Biochemist: The target is a thermonuclease family protein from Gammaproteobacteria: MPVFSVTSIIDGDTFAVSPEWKWNGETGTRVRPAGYNAPDLHTAKEQKVKDALSKLINGQQVELRAAYKVDRGRLVCDVFVGSRNLAEFFPEY

The starting design is a 93-residue minibinder: SLPAEIERFLARAARLVEAELLAEVGPPATGEEREAARRRAREIHRLIRDGTALRRRILVAAKRSGDGDERRLLYAAADLIDRIFAVFRSDLQ

The two are predicted to dock like this:
């Protein structure tokens, strides 16, 4: 499966990739990892989650697996870093 | 085996990242919170010590491997360990 480069972290559960993903006739650059939700925007907790996400994946390669849908221009899919699903690092909020 | 050790370490690391993200932002307010913070700090230090030793072994194994797929997986594991360490580096600026 194609490997994507993470180009920026948008918030605690959204990031951008290059090249564009293509799925079911749609294309885009934003990805929303399945399996966790970030805390509310503009909170200290959300900033912690966004910072952790950045340290784990920003500027790195990820694998996009098991796409489920496109939601507001974001591909909702499983995101893997090495052998681990990214969602494993994040609690339920 | 080394793959099993890597998987156990990454599972342990993921749980500790999760705990770090759930912890209250700011200095502990009670004796119980201070003790919990000290326990987490000790666990993080042990994780970094163990992960540093494991990462060294991973890199030796990767350099010795004649299997390109194995080398890629081992280098990816070493890189993920480094990214996890970055999560625990306090942002003191």
């Amino acid at each position: 499966m194609p490997v994507f480069s993470v180009t920026s972290i948008i918030d605690g559960d959204t990031f951008a990739v290059s090249p564009e993903w293509k799925w079911n006739g749609e294309t885009g650059t934003r990805v929303r990892p399945a399996g966790y939700n970030a805390p509310d925007l503009h909170t200290a907790k959300e900033q912690k989650v966004k910072d952790a996400l950045s340290k784990l994946i920003n500027g790195q390669q990820v694998e996009l697996r098991a796409a489920y849908k496109v939601d507001r221009g974001r591909l909702v899919c499983d995101v893997f870093v090495g052998s681990r699903n990214l969602a494993e690092f994040f609690p339920e909020y | 085996s080394l793959p099993a050790e890597i998987e156990r370490f990454l599972a342990r690391a993921a749980r500790l990242v999760e705990a770090e993200l759930l912890a209250e932002v700011g200095p502990p307010a009670t004796g119980e919170e201070r003790e919990a913070a000290r326990r987490r700090a000790r666990e993080i230090h042990r994780l970094i010590r163990d992960g540093t030793a494991l990462r060294r072994r991973i890199l030796v194994a990767a350099k010795r491997s004649g299997d390109g797929d194995e080398r890629r997986l081992l280098y990816a594991a070493a890189d993920l360990i480094d990214r996890i360490f970055a999560v625990f580096r306090s942002d003191l600026q």

How does it sit?

Structural biologist: All structures and binding effects here are predicted by computation, not measured. The binder's first helix runs across target R84, F89 and P91, and the following loop reaches target K45 and K48. Its third helix meets target K55, L56, Q60 and F89. Each round changes the parent, the best design so far.

Biochemist: What does R83I do?

Structural biologist: Binder R83, in the third helix, lies against target L56 and Q60, hydrogen-bonding to Q60 and the L56 backbone. Computed binding goes down sharply. Isoleucine touches both residues but cannot make those bonds, which probably explains the loss.

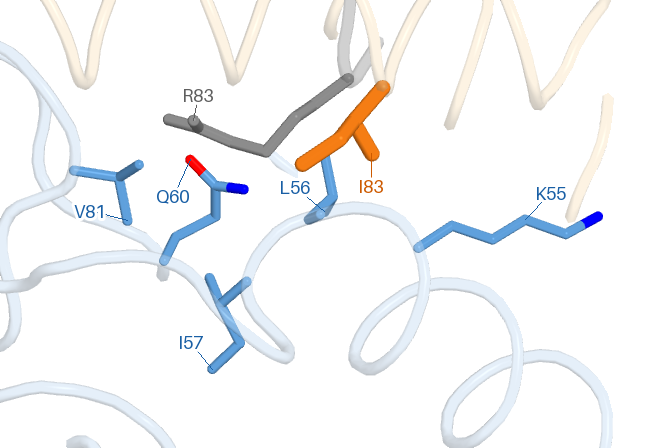
R83I near target K55, L56 and Q60, with the old side chain gray, the new one orange and target residues blue. Only one of the repeated predictions is pictured each time, with dashes for its possible hydrogen bonds; the text counts only contacts that most of the models share.

Biochemist: And A86T, further along that helix?

Structural biologist: Binder A86 touches target K55 and bonds to it through its backbone. Computed binding stays about level. Threonine keeps that hydrogen bond, which may matter more than the lost packing.

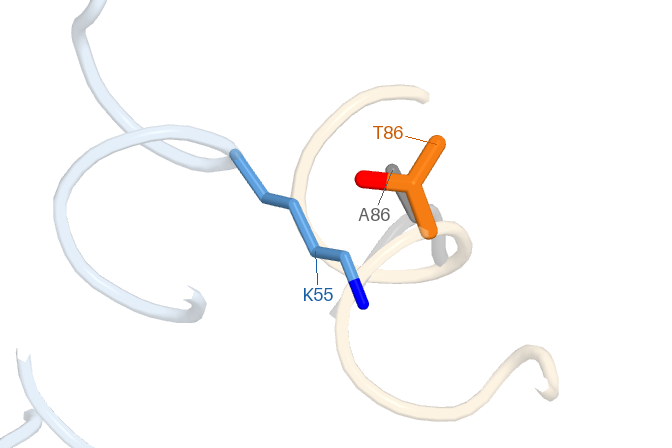
A86T beside target K55.

Biochemist: What about V17L+G66A?

Structural biologist: Binder V17, in the first helix, rests on target F89, while loop residue G66 has no lasting target contact. The pair is predicted to weaken binding. Leucine still reaches F89, but binder L21 loses target A52. Extra bulk may shift the fit, though neither change is tested alone.

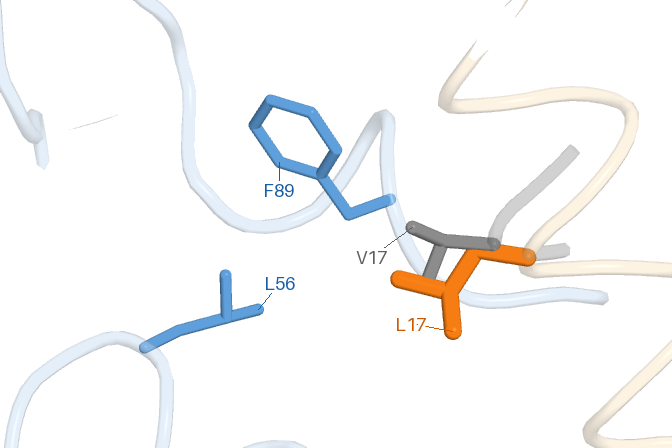
V17L with target L56 and F89.

Biochemist: And E7D+V17R?

Structural biologist: Binder E7, early in the first helix, hydrogen-bonds to target S83 and forms a salt bridge with target R84; V17 meets target F89. Computed binding drops steeply, and no reliable placement emerges. A charge beside the aromatic ring could be responsible, as could the shorter acid.

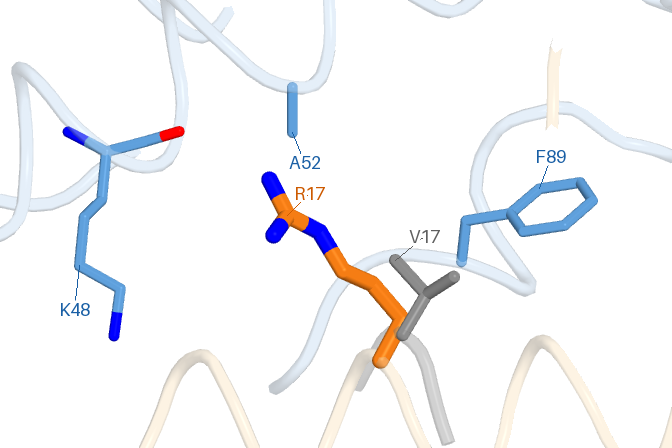
V17R laid onto the parent's pose, near target K48, A52 and F89.

Biochemist: What does V17T do alone?

Structural biologist: It replaces the valine against target F89 with a similar shape, and is predicted to weaken binding greatly. The binder's placement becomes uncertain. Since threonine swaps a methyl for a hydroxyl, this spot probably needs a nonpolar side chain.

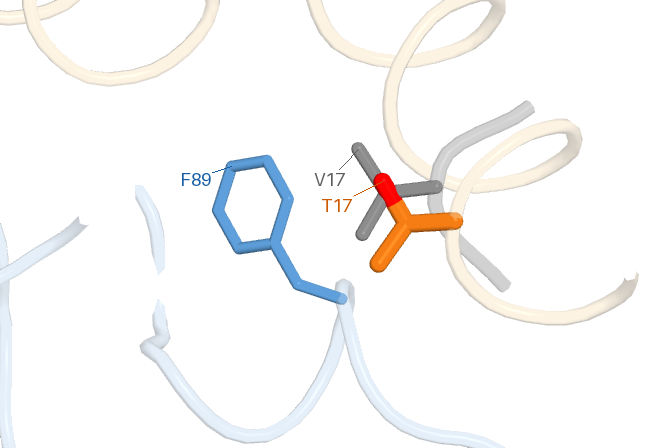
V17T superimposed on the parent's pose, beside target F89.

Biochemist: How about V17Y+I84W?

Structural biologist: Binder V17 and I84 contact target F89 from different helices. Computed binding falls a long way, with no dependable arrangement to inspect. Two large rings may overcrowd the space around F89.

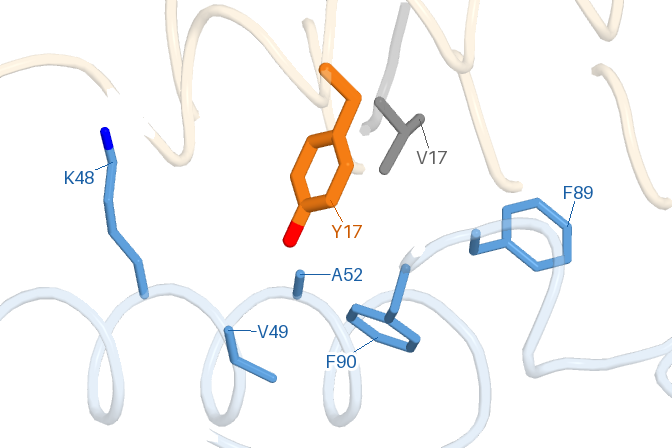
V17Y among target V49, A52, F89 and F90.

Biochemist: And A14Y+E20W, both in the first helix?

Structural biologist: Binder A14 sits against target F89, and the backbone of E20 bonds to target K48. Computed binding goes down heavily. Tyrosine touches target R84, E88 and F89, while tryptophan keeps the bond and leans on K48. Binder L21 loses target A52, but the contacts hardly explain so large a drop.

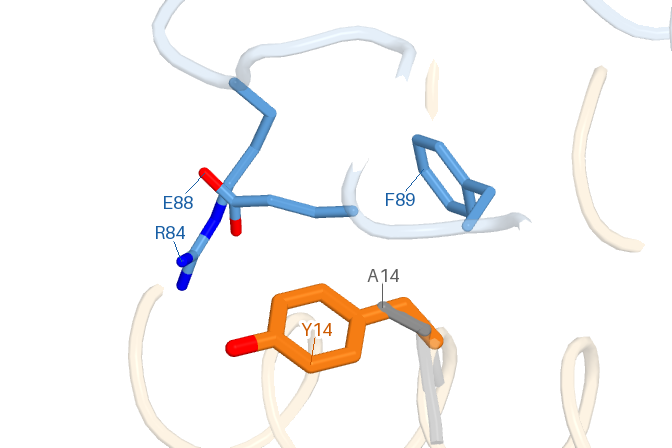
A14Y with target R84, E88 and F89.

Biochemist: What happens with A11S+E24P?

Structural biologist: Binder A11, in the first helix, grazes target R84, and E24, in the following loop, brushes target K45. Computed binding goes up, making this the parent. Serine hydrogen-bonds to R84, while proline only skims target K45 and K48. The new bond or a stiffer loop could be responsible.

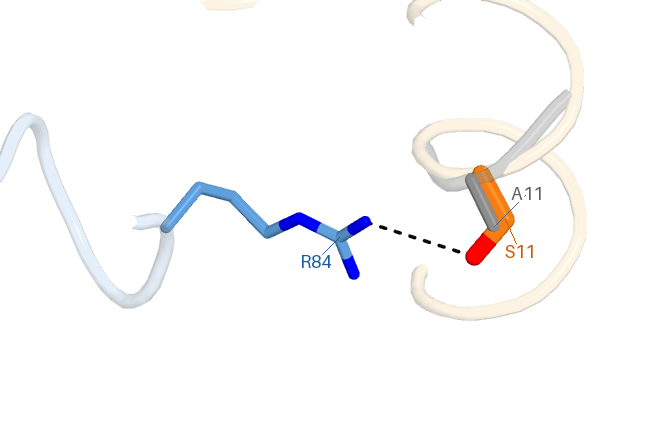
A11S beside target R84.

Biochemist: And D91E?

Structural biologist: D91, in the binder's tail, makes no persistent target contact. Computed binding is essentially unchanged, presumably because glutamate makes none either.

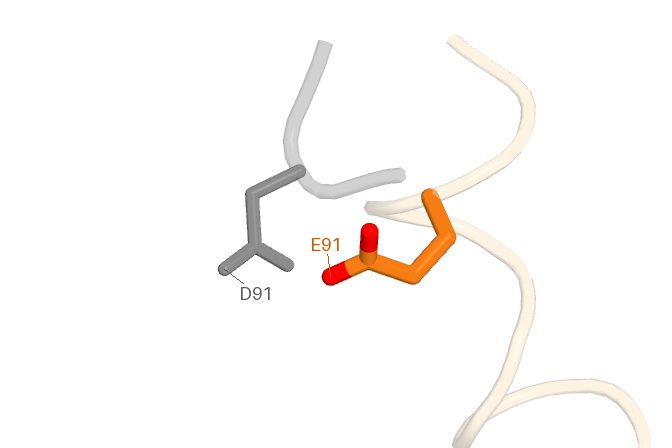
D91E, with the parent laid onto the new pose and no target residue close enough to draw.

Biochemist: What about E18H+I84F?

Structural biologist: In this parent, binder E18 lies along target F89, F90 and P91, and I84 touches F89. Together the changes are predicted to weaken binding. Histidine adds a hydrogen bond to the target's E88 backbone, and phenylalanine reaches target L56. However, binder S11, V17 and L21 lose contacts, suggesting that one or both rings displace their neighbors.

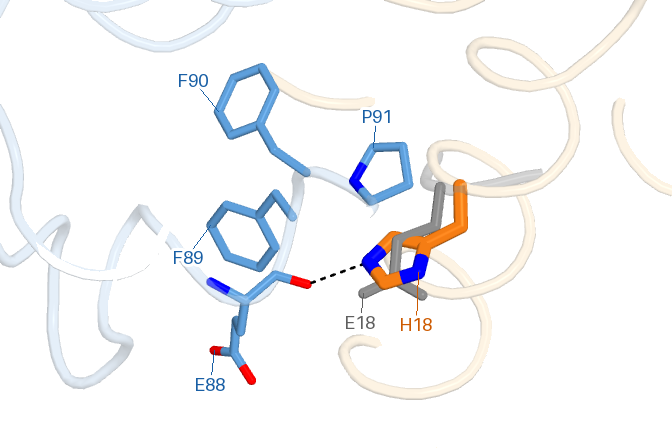
E18H alongside target E88, F89, F90 and P91.

Biochemist: And L21T+L80M?

Structural biologist: Binder L21 nestles among target K48, A52, F90 and P91, with backbone bonds to target K45 and Y93. Binder L80, in the third helix, touches target F89. Computed binding plunges. Threonine contacts only target V49 and F90, while methionine adds target V81. Losing L21's broad packing seems the likelier cause, but it is not isolated.

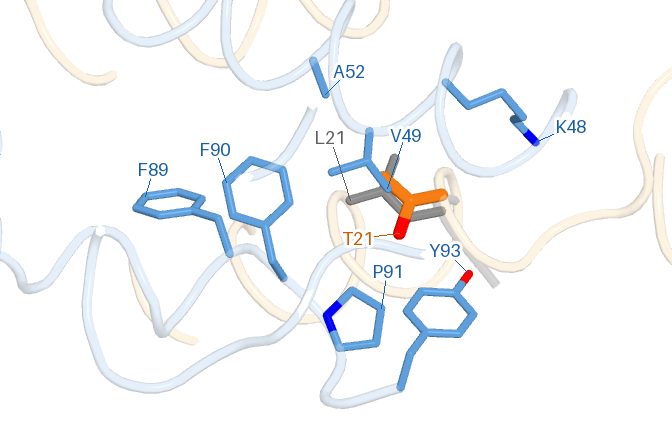
L21T among target K48, V49, A52, F90 and P91.

Biochemist: What does E18Q do?

Structural biologist: The glutamate, in the first helix, lies on target F89, F90 and P91. This change is predicted to strengthen binding and joins the parent. Glutamine retains that packing and hydrogen-bonds to the target's E88 backbone, while binder L22 gains target Y93. A neutral hydrogen-bond donor probably suits this patch. Histidine bonded there too, but its shape or the accompanying I84F may have outweighed that.

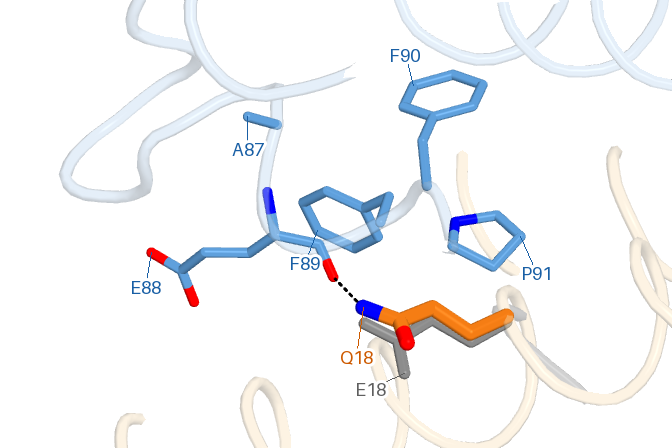
E18Q alongside target E88, F89, F90 and P91.

Biochemist: And E7Q?

Structural biologist: Binder E7 now makes a backbone hydrogen bond with target R84. Computed binding hardly moves. Glutamine adds bonds to target S83 and R84 without evident benefit, and the negative charge appears dispensable.

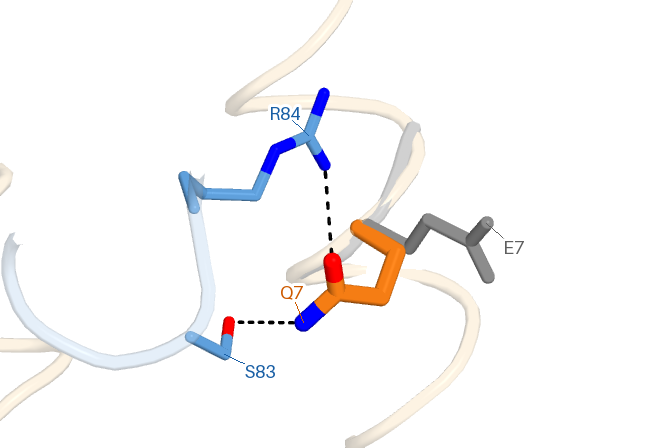
E7Q near target S83 and R84.

Biochemist: How about S11T?

Structural biologist: Binder S11 hydrogen-bonds to target R84. Computed binding holds about steady. Threonine makes the same bond, so either hydroxyl seems to serve, and the parent keeps serine.

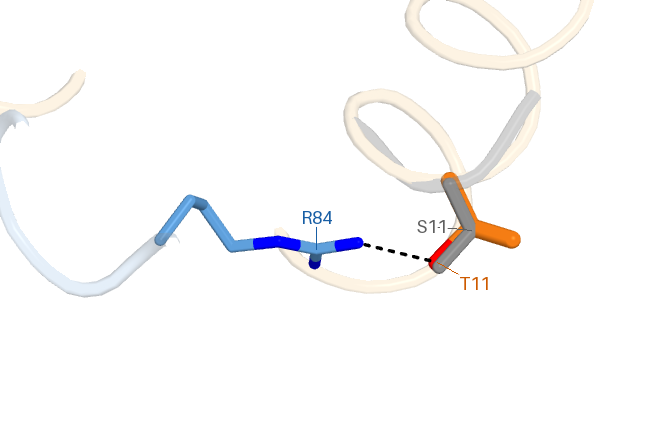
S11T beside target R84.

Biochemist: And A14Y+V87L?

Structural biologist: Binder A14 now touches target E88 and F89, while V87, in the third helix, meets target L56. The pair is predicted to weaken binding severely. Tyrosine bonds to target R84 and leucine adds target A52 and K55, but binder E7 and S11 lose their bonds to R84. Both rounds containing A14Y suggest limited room there, though neither isolates it.

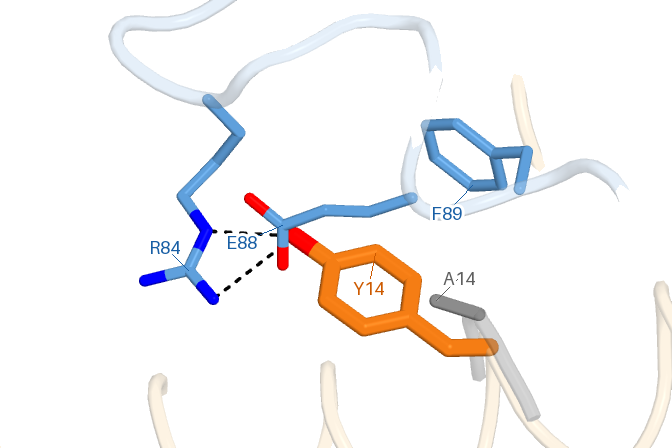
A14Y near target R84, E88 and F89.

Biochemist: What about L22V+A23Y?

Structural biologist: Where the first helix ends, both binder residues make backbone bonds to target K45, and A23 also to target K48. L22 rests on target P91 and Y93. Computed binding goes far down, leaving no trustworthy pose. A branched valine or bulky tyrosine might distort this turn.

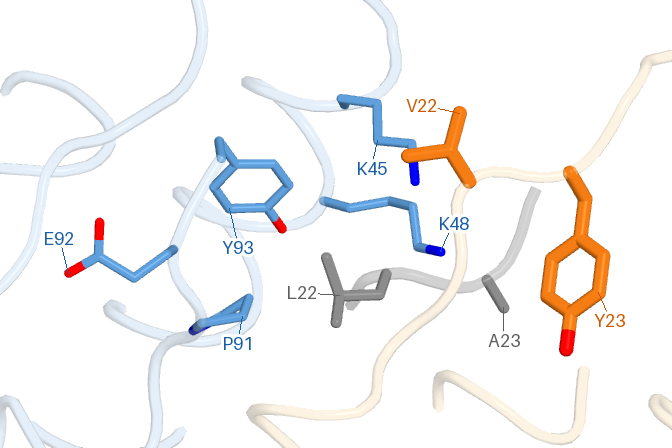
L22V+A23Y laid onto the parent's pose, near target K45, K48, P91 and Y93.

Biochemist: And D79E?

Structural biologist: Binder D79, in the third helix, only just reaches target Q60. Computed binding is much the same. The longer glutamate hydrogen-bonds to Q60, while binder R83 switches its bonds to the backbone of target K55 and N58, plausibly an even trade.

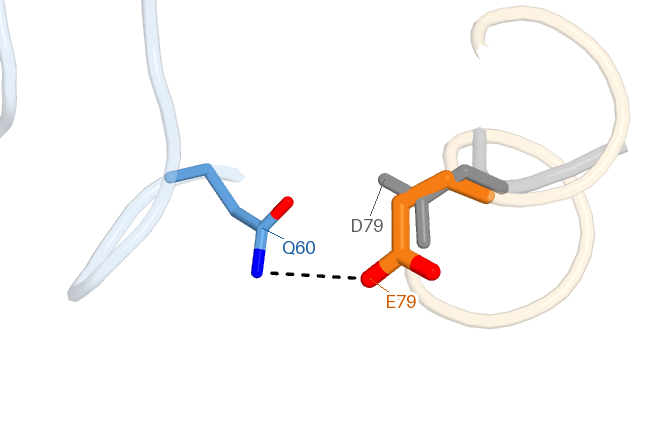
D79E beside target Q60.

Biochemist: What does L80V do?

Structural biologist: Binder L80 now touches target V81, R84 and F89. Computed binding shows little difference. Valine keeps only V81, suggesting that leucine's extra reach is not essential.

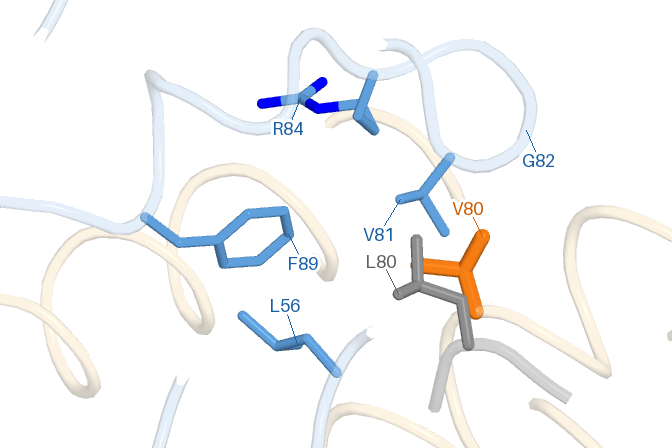
L80V near target V81, R84 and F89.

Biochemist: Which design comes out best overall?

Structural biologist: The one carrying A11S+E18Q+E24P, whose computed binding is far above the start's, with a confidently predicted interface: SLPAEIERFLSRAARLVQAELLAPVGPPATGEEREAARRRAREIHRLIRDGTALRRRILVAAKRSGDGDERRLLYAAADLIDRIFAVFRSDLQ

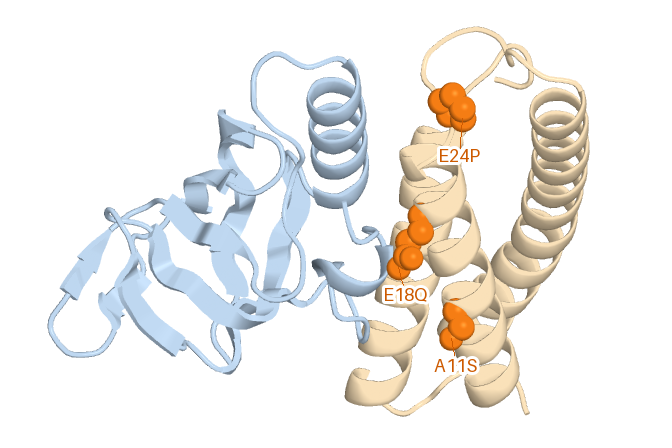
The final complex, with the target pale blue, the binder pale orange and the side chains of A11S, E18Q and E24P as orange spheres.

Biochemist: So what does this target want from a binder?

Structural biologist: The predictions favor a closely fitted nonpolar center over target A52, L56 and F89 through P91, supplied by binder A14, V17, L21, I84 and V87. Around it they favor hydrogen-bond donors: glutamine at 18 for the target's E88 backbone, arginine at 83 for target L56 and Q60, and probably serine or threonine at 11 for target R84, although serine's gain came together with proline at 24. The binder's backbone at 20, 22 and 23 should stay within reach of target K45 and K48.

Binder positions 7, 79, 80, 86 and 91 each tolerate a modest substitution. The predictions disfavor polarity at 17 and isoleucine at 83. On the less certain evidence of paired changes, they also disfavor large rings at 14, 17 and 84, a small polar residue at 21, and reshaping the turn at 22 and 23.